Engineer: The starting design is a 90-residue minibinder against a glyoxalase from Polaribacter.

Target sequence: MNKERPKLPDLINAQTTKVEAFQNSIIRPVIKMQHHLIIAFFKQYLQKRKIDISSLSEEKKKLKIKSIFEKDINFKNLILGIIIGHFSVEEYLSYTQNLTEFNRRVIQIIIQRLQDSLSEI

Starting design: MSEEEREFEELERKYRYLFAEPSEDDSDDIREIRRNFRRIRDNFREMFEAVVERYEEEDEEEVRAILRFLVNMFRAFLEFFAALLESEKS

A model of the two together, with the target as the first chain:
Amino acid sequence: MNKERPKLPDLINAQTTKVEAFQNSIIRPVIKMQHHLIIAFFKQYLQKRKIDISSLSEEKKKLKIKSIFEKDINFKNLILGIIIGHFSVEEYLSYTQNLTEFNRRVIQIIIQRLQDSLSEI
Amino acid sequence: MSEEEREFEELERKYRYLFAEPSEDDSDDIREIRRNFRRIRDNFREMFEAVVERYEEEDEEEVRAILRFLVNMFRAFLEFFAALLESEKS
């Protein structure tokens, strides 16, 4: 019996560090670079769905943004595709090693960015 | 050819018209979007081909899920672009 099982703390720490490194070095810079495209797409989404948020308070605007990403899978896939579509092949392959978690992190970052950019919407 | 490959090729064929020459009436924002969309389309094709080729020996179910995600993103992107261009013509 020469094979040892990996320790849970080591695996958790190593995987968490890789996820945070990818997020900070690849995901966040791409989202920042695509800021104006993200804004344009969100504005076109509102226009095409005839959603008027102009009379809502800022708090209600932020809740509406979050609700859209929670309820509209096609729009979520569009936004993910815009961000991931700027990855290299190797970046995409790395992303797919933690697909569900990275998808959640991308969407959370984009929701916050839109909520922080209400003046541009 | 796999189902995902067939679907990807069908999407490329169905939406090829989106990447024709831009209208002279396009706004600066629409011109930027068209440029980015051509790059995104080309990147999706490159990613799709790389997954198919690099993971030939991997678990077919896992590879299929990765390809399905690409197809779903590509479809959403193309459908939105088509709807955007129809809106600009009206």
């Amino acid at each position: 019996m020469n094979k040892e099982r990996p320790k849970l703390p080591d695996l958790i720490n190593a995987q968490t560090t890789k996820v945070e490194a990818f997020q900070n070095s690849i995901i966040r810079p791409v989202i920042k670079m695509q800021h104006h495209l993200i804004i344009a797409f969100f504005k076109q989404y509102l226009q095409k769905r005839k959603i008027d948020i102009s009379s809502l308070s800022e708090e209600k605007k932020k809740l509406k943004i979050k609700s859209i990403f929670e309820k509209d899978i096609n729009f979520k896939n569009l936004i993910l595709g815009i961000i991931i579509g700027h990855f290299s092949v190797e970046e995409y392959l790395s992303y797919t090693q933690n697909l569900t978690e990275f998808n959640r992190r991308v969407i959370q970052i984009i929701i916050q960015r839109l909520q922080d950019s209400l003046s541009e919407i | 050819m796999s189902e995902e490959e067939r679907e990807f090729e069908e999407l490329e064929r169905k939406y090829r018209y989106l990447f024709a020459e831009p209208s002279e009436d396009d706004s600066d924002d629409i011109r930027e979007i068209r440029r980015n969309f051509r790059r995104i389309r080309d990147n999706f094709r490159e990613m799709f081909e790389a997954v198919v080729e690099r993971y030939e020996e991997e678990d077919e179910e896992e590879v299929r899920a990765i390809l399905r995600f690409l197809v779903n993103m590509f479809r959403a992107f193309l459908e939105f672009f088509a709807a955007l261009l129809e809106s600009e013509k009206s």

How does it sit?

Analyst: Its second and third helices lie against a mostly helical surface. Binder Ile33 and Phe37 meet target Phe41, while binder Met47, Phe69 and Met73 gather around target Ile84. All structures and binding changes here are computed, not measured.

Engineer: Is a variant with alanine in place of Ile40 and leucine in place of Ala76 stronger or weaker?

Analyst: Weaker, by prediction. Ile40 originally touches target Gly85, and Ala76 touches target Asn77 and Leu78. The variant has no reliable modelled placement, so the cause is unclear.

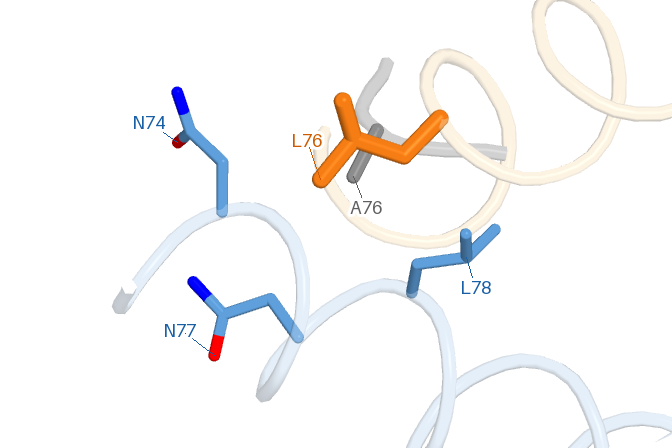
Leucine in place of Ala76 near target Asn74, Asn77 and Leu78, with the old side chain gray, the new orange and the target blue. Dashes in these pictures mark polar contacts in a single prediction; the discussion ignores those that don't recur across predictions.

Engineer: Would histidine in place of Phe37 improve our hit?

Analyst: No, it is a predicted setback. The side chain trades target Phe41 for Leu37, and polar histidine may suit this greasy patch less well.

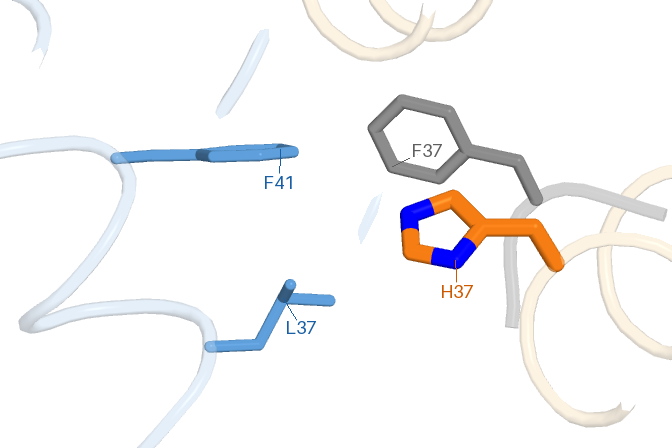
Histidine in place of Phe37, beside target Leu37 and Phe41.

Engineer: Should serine in place of Asn36, with isoleucine in place of Met73, bind worse?

Analyst: No, it should bind better, and it becomes the baseline. Ser36 only grazes target Leu37, where asparagine packed. Ile73 keeps target Gly81 and Ile84 and exchanges Leu80 for Asn77. Either substitution could be responsible.

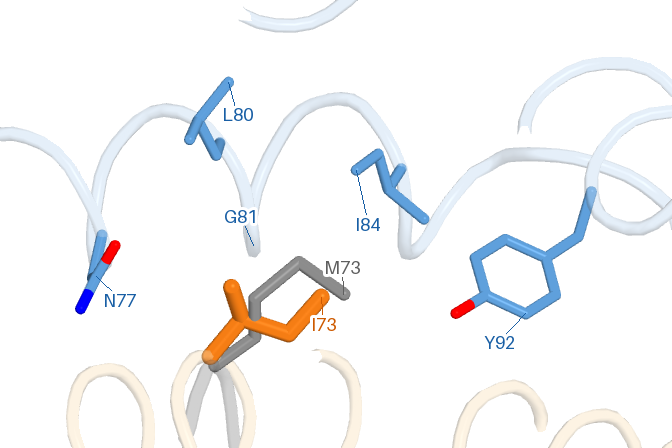
Isoleucine in place of Met73, among target Asn77, Leu80, Gly81, Ile84 and Tyr92.

Engineer: Is leucine in place of Phe80 stronger or weaker?

Analyst: Much weaker, the model predicts. The ring rests against target Phe41, Gln44 and Leu78. With leucine the binder's position is uncertain, leaving no contacts to interpret.

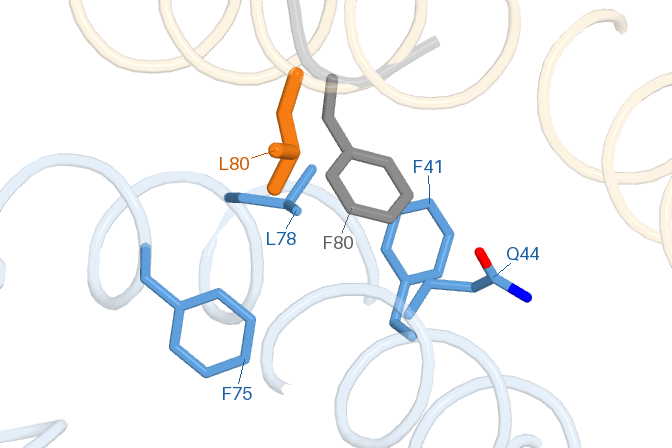
Leucine in place of Phe80, near target Phe41, Gln44, Phe75 and Leu78.

Engineer: Would serine in place of Asn43, plus asparagine in place of Ile73, be an improvement?

Analyst: No, a large predicted setback. Ser43 preserves the hydrogen bond to target Gly85's backbone, but Asn73 loses target Ile84, and binder Ile40 and Phe44 leave Gly85. Polarity at 73 may be the cost, though this pair cannot establish that.

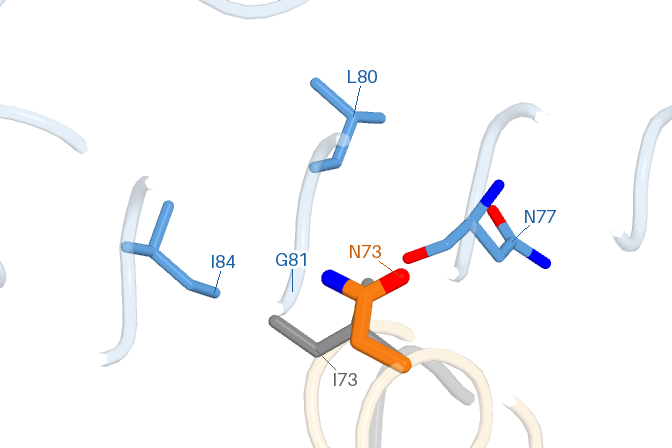
Asparagine in place of Ile73, with target Asn77, Leu80, Gly81 and Ile84.

Engineer: Should glutamate in place of Phe80 bind worse than the baseline?

Analyst: No, it should bind far better, and it carries forward. Glu80 gives up target Phe41 and Gln44, keeps Leu78, reaches Asn74 and Phe75, and forms a salt bridge with Arg49. Binder Asp29 also pairs with target Lys43. These charge pairs plausibly outweigh repulsion from nearby target Asp72.

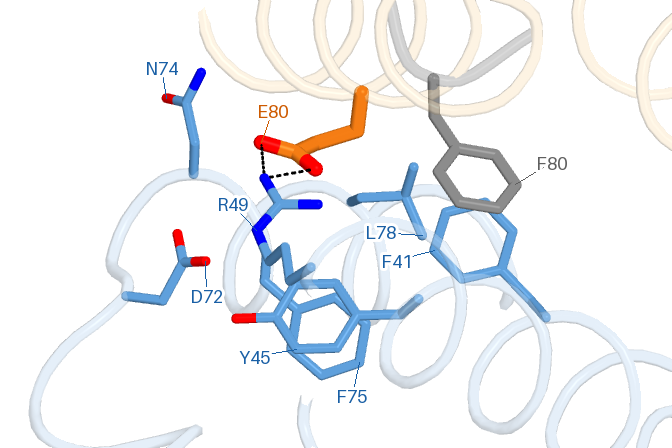
Glutamate in place of Phe80, amid target Phe41, Tyr45, Arg49, Asp72, Asn74, Phe75 and Leu78.

Engineer: Does tryptophan in place of Phe69 make a stronger or weaker binder?

Analyst: A weaker one, as modelled. It retains target Ile84, Tyr92, Leu99 and Asn103 and adds Tyr95, but binder Glu79 loses its hydrogen bond to target Asn74. The larger ring may displace the helix.

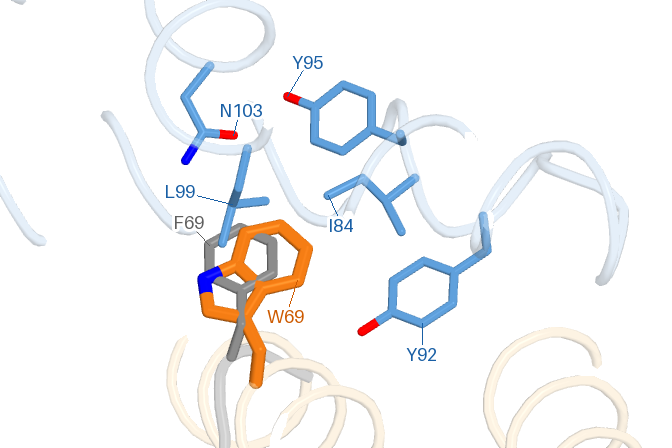
Tryptophan in place of Phe69, among target Ile84, Tyr92, Tyr95, Leu99 and Asn103.

Engineer: Would glutamate in place of Asp29, with phenylalanine in place of Met47, improve things?

Analyst: No, the prediction is a lateral change, so the baseline stays. Phe47 adds target Val89 to methionine's Ile84, Phe87 and Tyr92, while Glu29 loses the salt bridge to target Lys43. The effects may cancel.

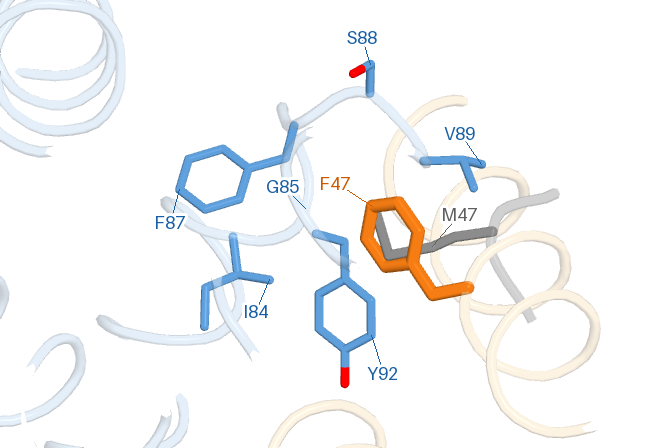
Phenylalanine in place of Met47, against target Ile84, Gly85, Phe87, Ser88, Val89 and Tyr92.

Engineer: Should aspartate in place of Glu32, with tyrosine in place of Val51, bind worse?

Analyst: Yes, it should be far worse. Position 32 loses only faint contacts. Tyr51 hydrogen-bonds to the backbone of target Val89 and Leu93, which valine merely brushes, but binder Arg54 and Ile66 lose Leu93. The ring may crowd its neighbours.

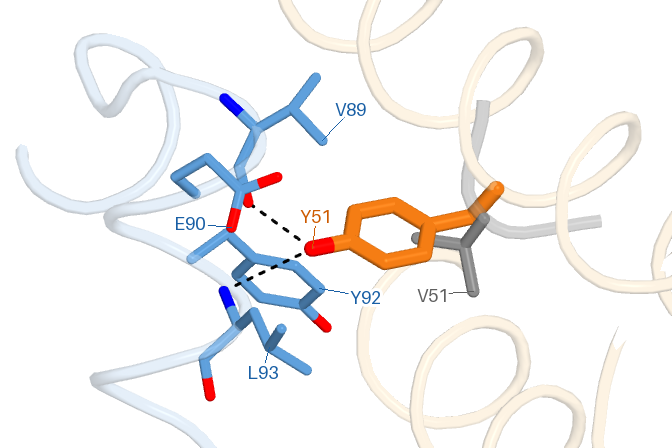
Tyrosine in place of Val51, beside target Val89, Glu90, Tyr92 and Leu93.

Engineer: Is asparagine in place of Met47, with phenylalanine in place of Glu80, stronger or weaker?

Analyst: The prediction is much weaker. Asn47 scarcely reaches target Ile84 and Phe87 and loses Tyr92. Phe80 keeps only target Leu78, forfeiting the Arg49 salt bridge. Both losses could matter.

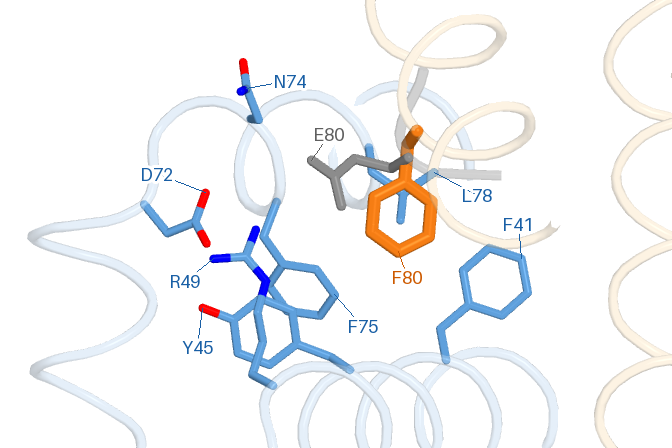
Phenylalanine in place of Glu80, amid target Phe41, Tyr45, Arg49, Asp72, Asn74, Phe75 and Leu78.

Engineer: Would valine in place of both Ile30 and Leu70 improve our hit?

Analyst: No, it is expected to be a major setback. Val30 loses target Gln44, while Val70 still touches target Tyr92 but lacks the backbone hydrogen bond to it. Shorter side chains may loosen both ends of the interface.

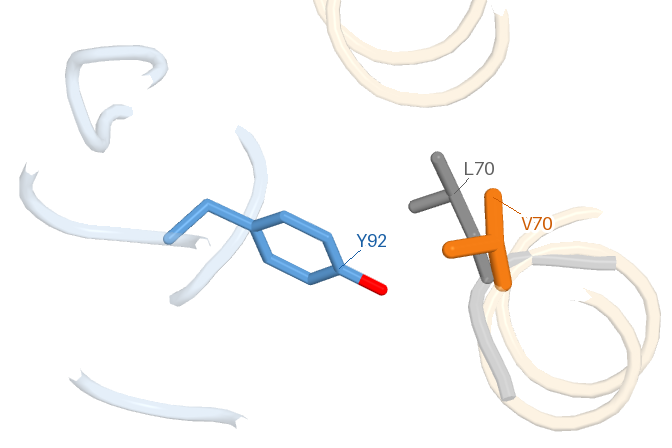
Valine in place of Leu70, next to target Tyr92.

Engineer: Should phenylalanine in place of Ile33, with tyrosine in place of Arg54, bind worse?

Analyst: Yes, far worse in the model. Phe33 keeps target Leu37 and Ala40 but loses Phe41 and Gln44. Tyr54 keeps target Leu93 but, being uncharged, cannot replace the salt bridge to Glu90. Their shares are unresolved.

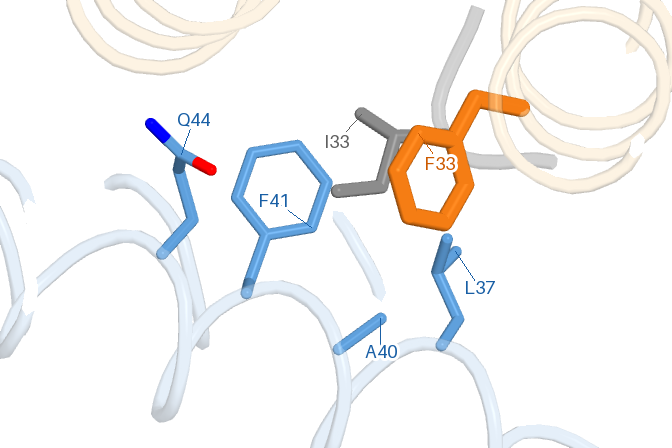
Phenylalanine in place of Ile33, near target Leu37, Ala40, Phe41 and Gln44.

Engineer: Is tyrosine in place of Glu80 stronger or weaker?

Analyst: Predicted to be weaker. It lies against target Phe41 and Leu78, but the Arg49 salt bridge disappears, as does binder Asp29's with target Lys43. With the leucine and phenylalanine results, this suggests charge serves better here than hydrophobic bulk.

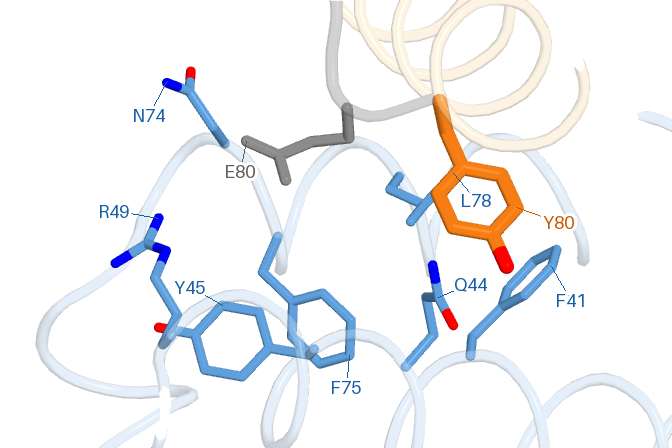
Tyrosine in place of Glu80, among target Phe41, Gln44, Tyr45, Arg49, Asn74, Phe75 and Leu78.

Engineer: Would valine in place of Ile33 be an improvement?

Analyst: No, a large computed setback. Of target Leu37, Ala40, Phe41 and Gln44, valine reaches only Leu37. Since phenylalanine also loses contacts here, isoleucine's particular shape seems to matter.

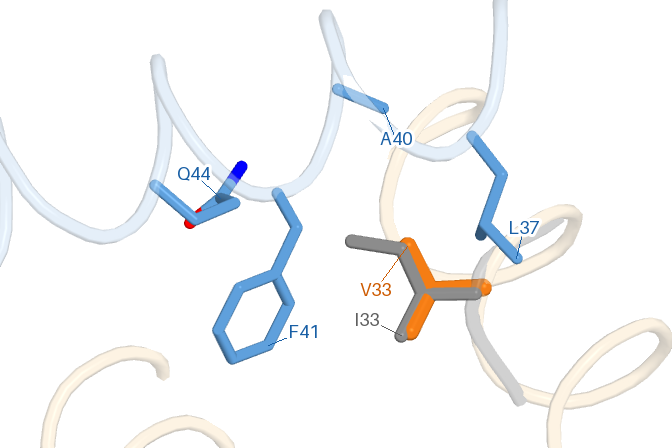
Valine in place of Ile33, near target Leu37, Ala40, Phe41 and Gln44.

Engineer: Should aspartate in place of Glu32, with serine in place of Ala76, bind worse?

Analyst: No, it should be about the same, and the baseline holds. Asp32 again has no lasting contact, and Ser76 adds a hydrogen bond to target Asn77, which alanine already touches. This hints that Tyr51 causes the earlier pair's drop.

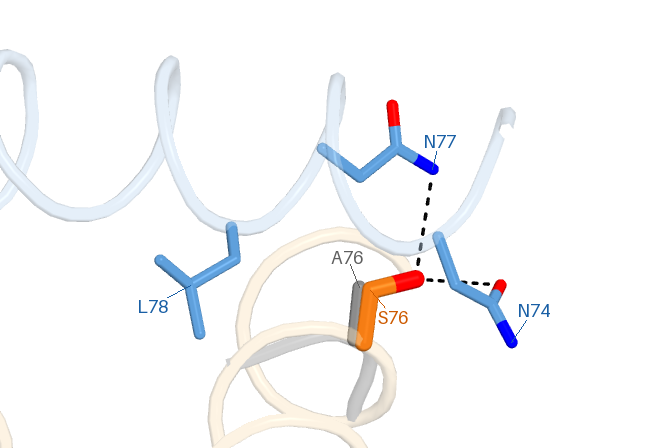
Serine in place of Ala76, beside target Asn74, Asn77 and Leu78.

Engineer: Is phenylalanine in place of Met47, with serine in place of Phe77, stronger or weaker?

Analyst: Stronger, by prediction, so it becomes the baseline. Phe47 keeps methionine's partners and adds target Ser88 and Val89. Position 77 touches the target only lightly either way, and binder Asp29 loses its salt bridge. Phe47 is never tested alone, so the credit belongs to the pair.

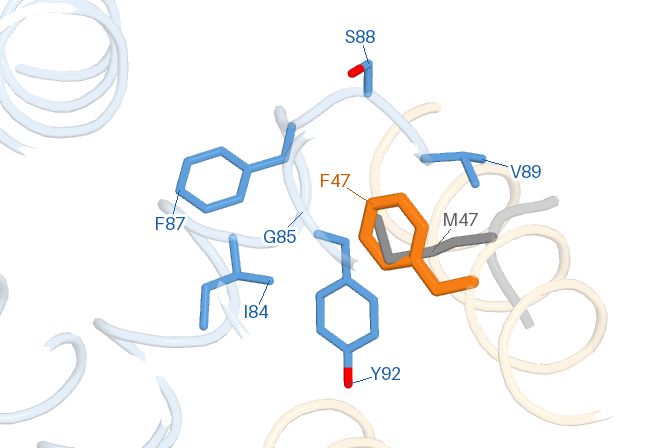
Phenylalanine in place of Met47, against target Ile84, Gly85, Phe87, Ser88, Val89 and Tyr92.

Engineer: Which design comes out best overall?

Analyst: That one, carrying Ser36, Phe47, Ile73, Ser77 and Glu80. It is predicted to bind far better than the start, with a confidently modelled interface.

Final design: MSEEEREFEELERKYRYLFAEPSEDDSDDIREIRRSFRRIRDNFREFFEAVVERYEEEDEEEVRAILRFLVNIFRASLEEFAALLESEKS

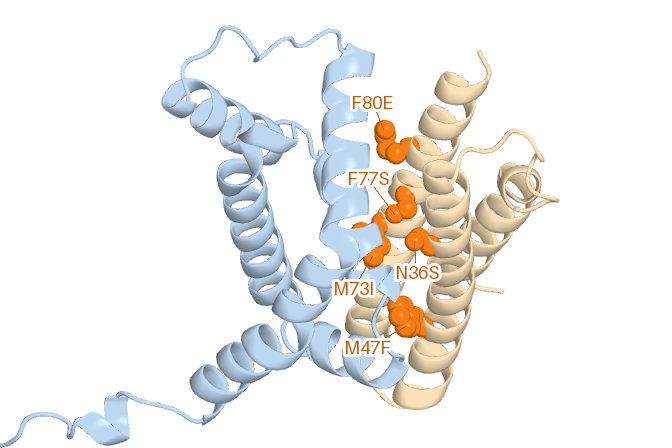
The final complex, with the target pale blue, the binder pale orange and side chains that differ from the start as orange spheres.

Engineer: What does this target want from a binder?

Analyst: The predictions favor a hydrophobic centre, with binder Phe44, Phe47, Phe69 and Ile73 around target Ile84, and binder Ile33 and Phe37 against target Leu37 and Phe41. Around it, binder Asn43 hydrogen-bonds to target Gly85's backbone and binder Arg54 pairs with target Glu90.

At binder position 80 they favor glutamate. In the final model it hydrogen-bonds to target Asn74 and rests on Phe41 and Leu78 without the Arg49 salt bridge, so that bridge may not be its whole advantage.

On the binder, they argue against valine at 33, histidine at 37, tryptophan at 69, and leucine or aromatic rings at 80. Paired substitutions also caution, less firmly, against asparagine at 47 or 73 and tyrosine at 51 or 54.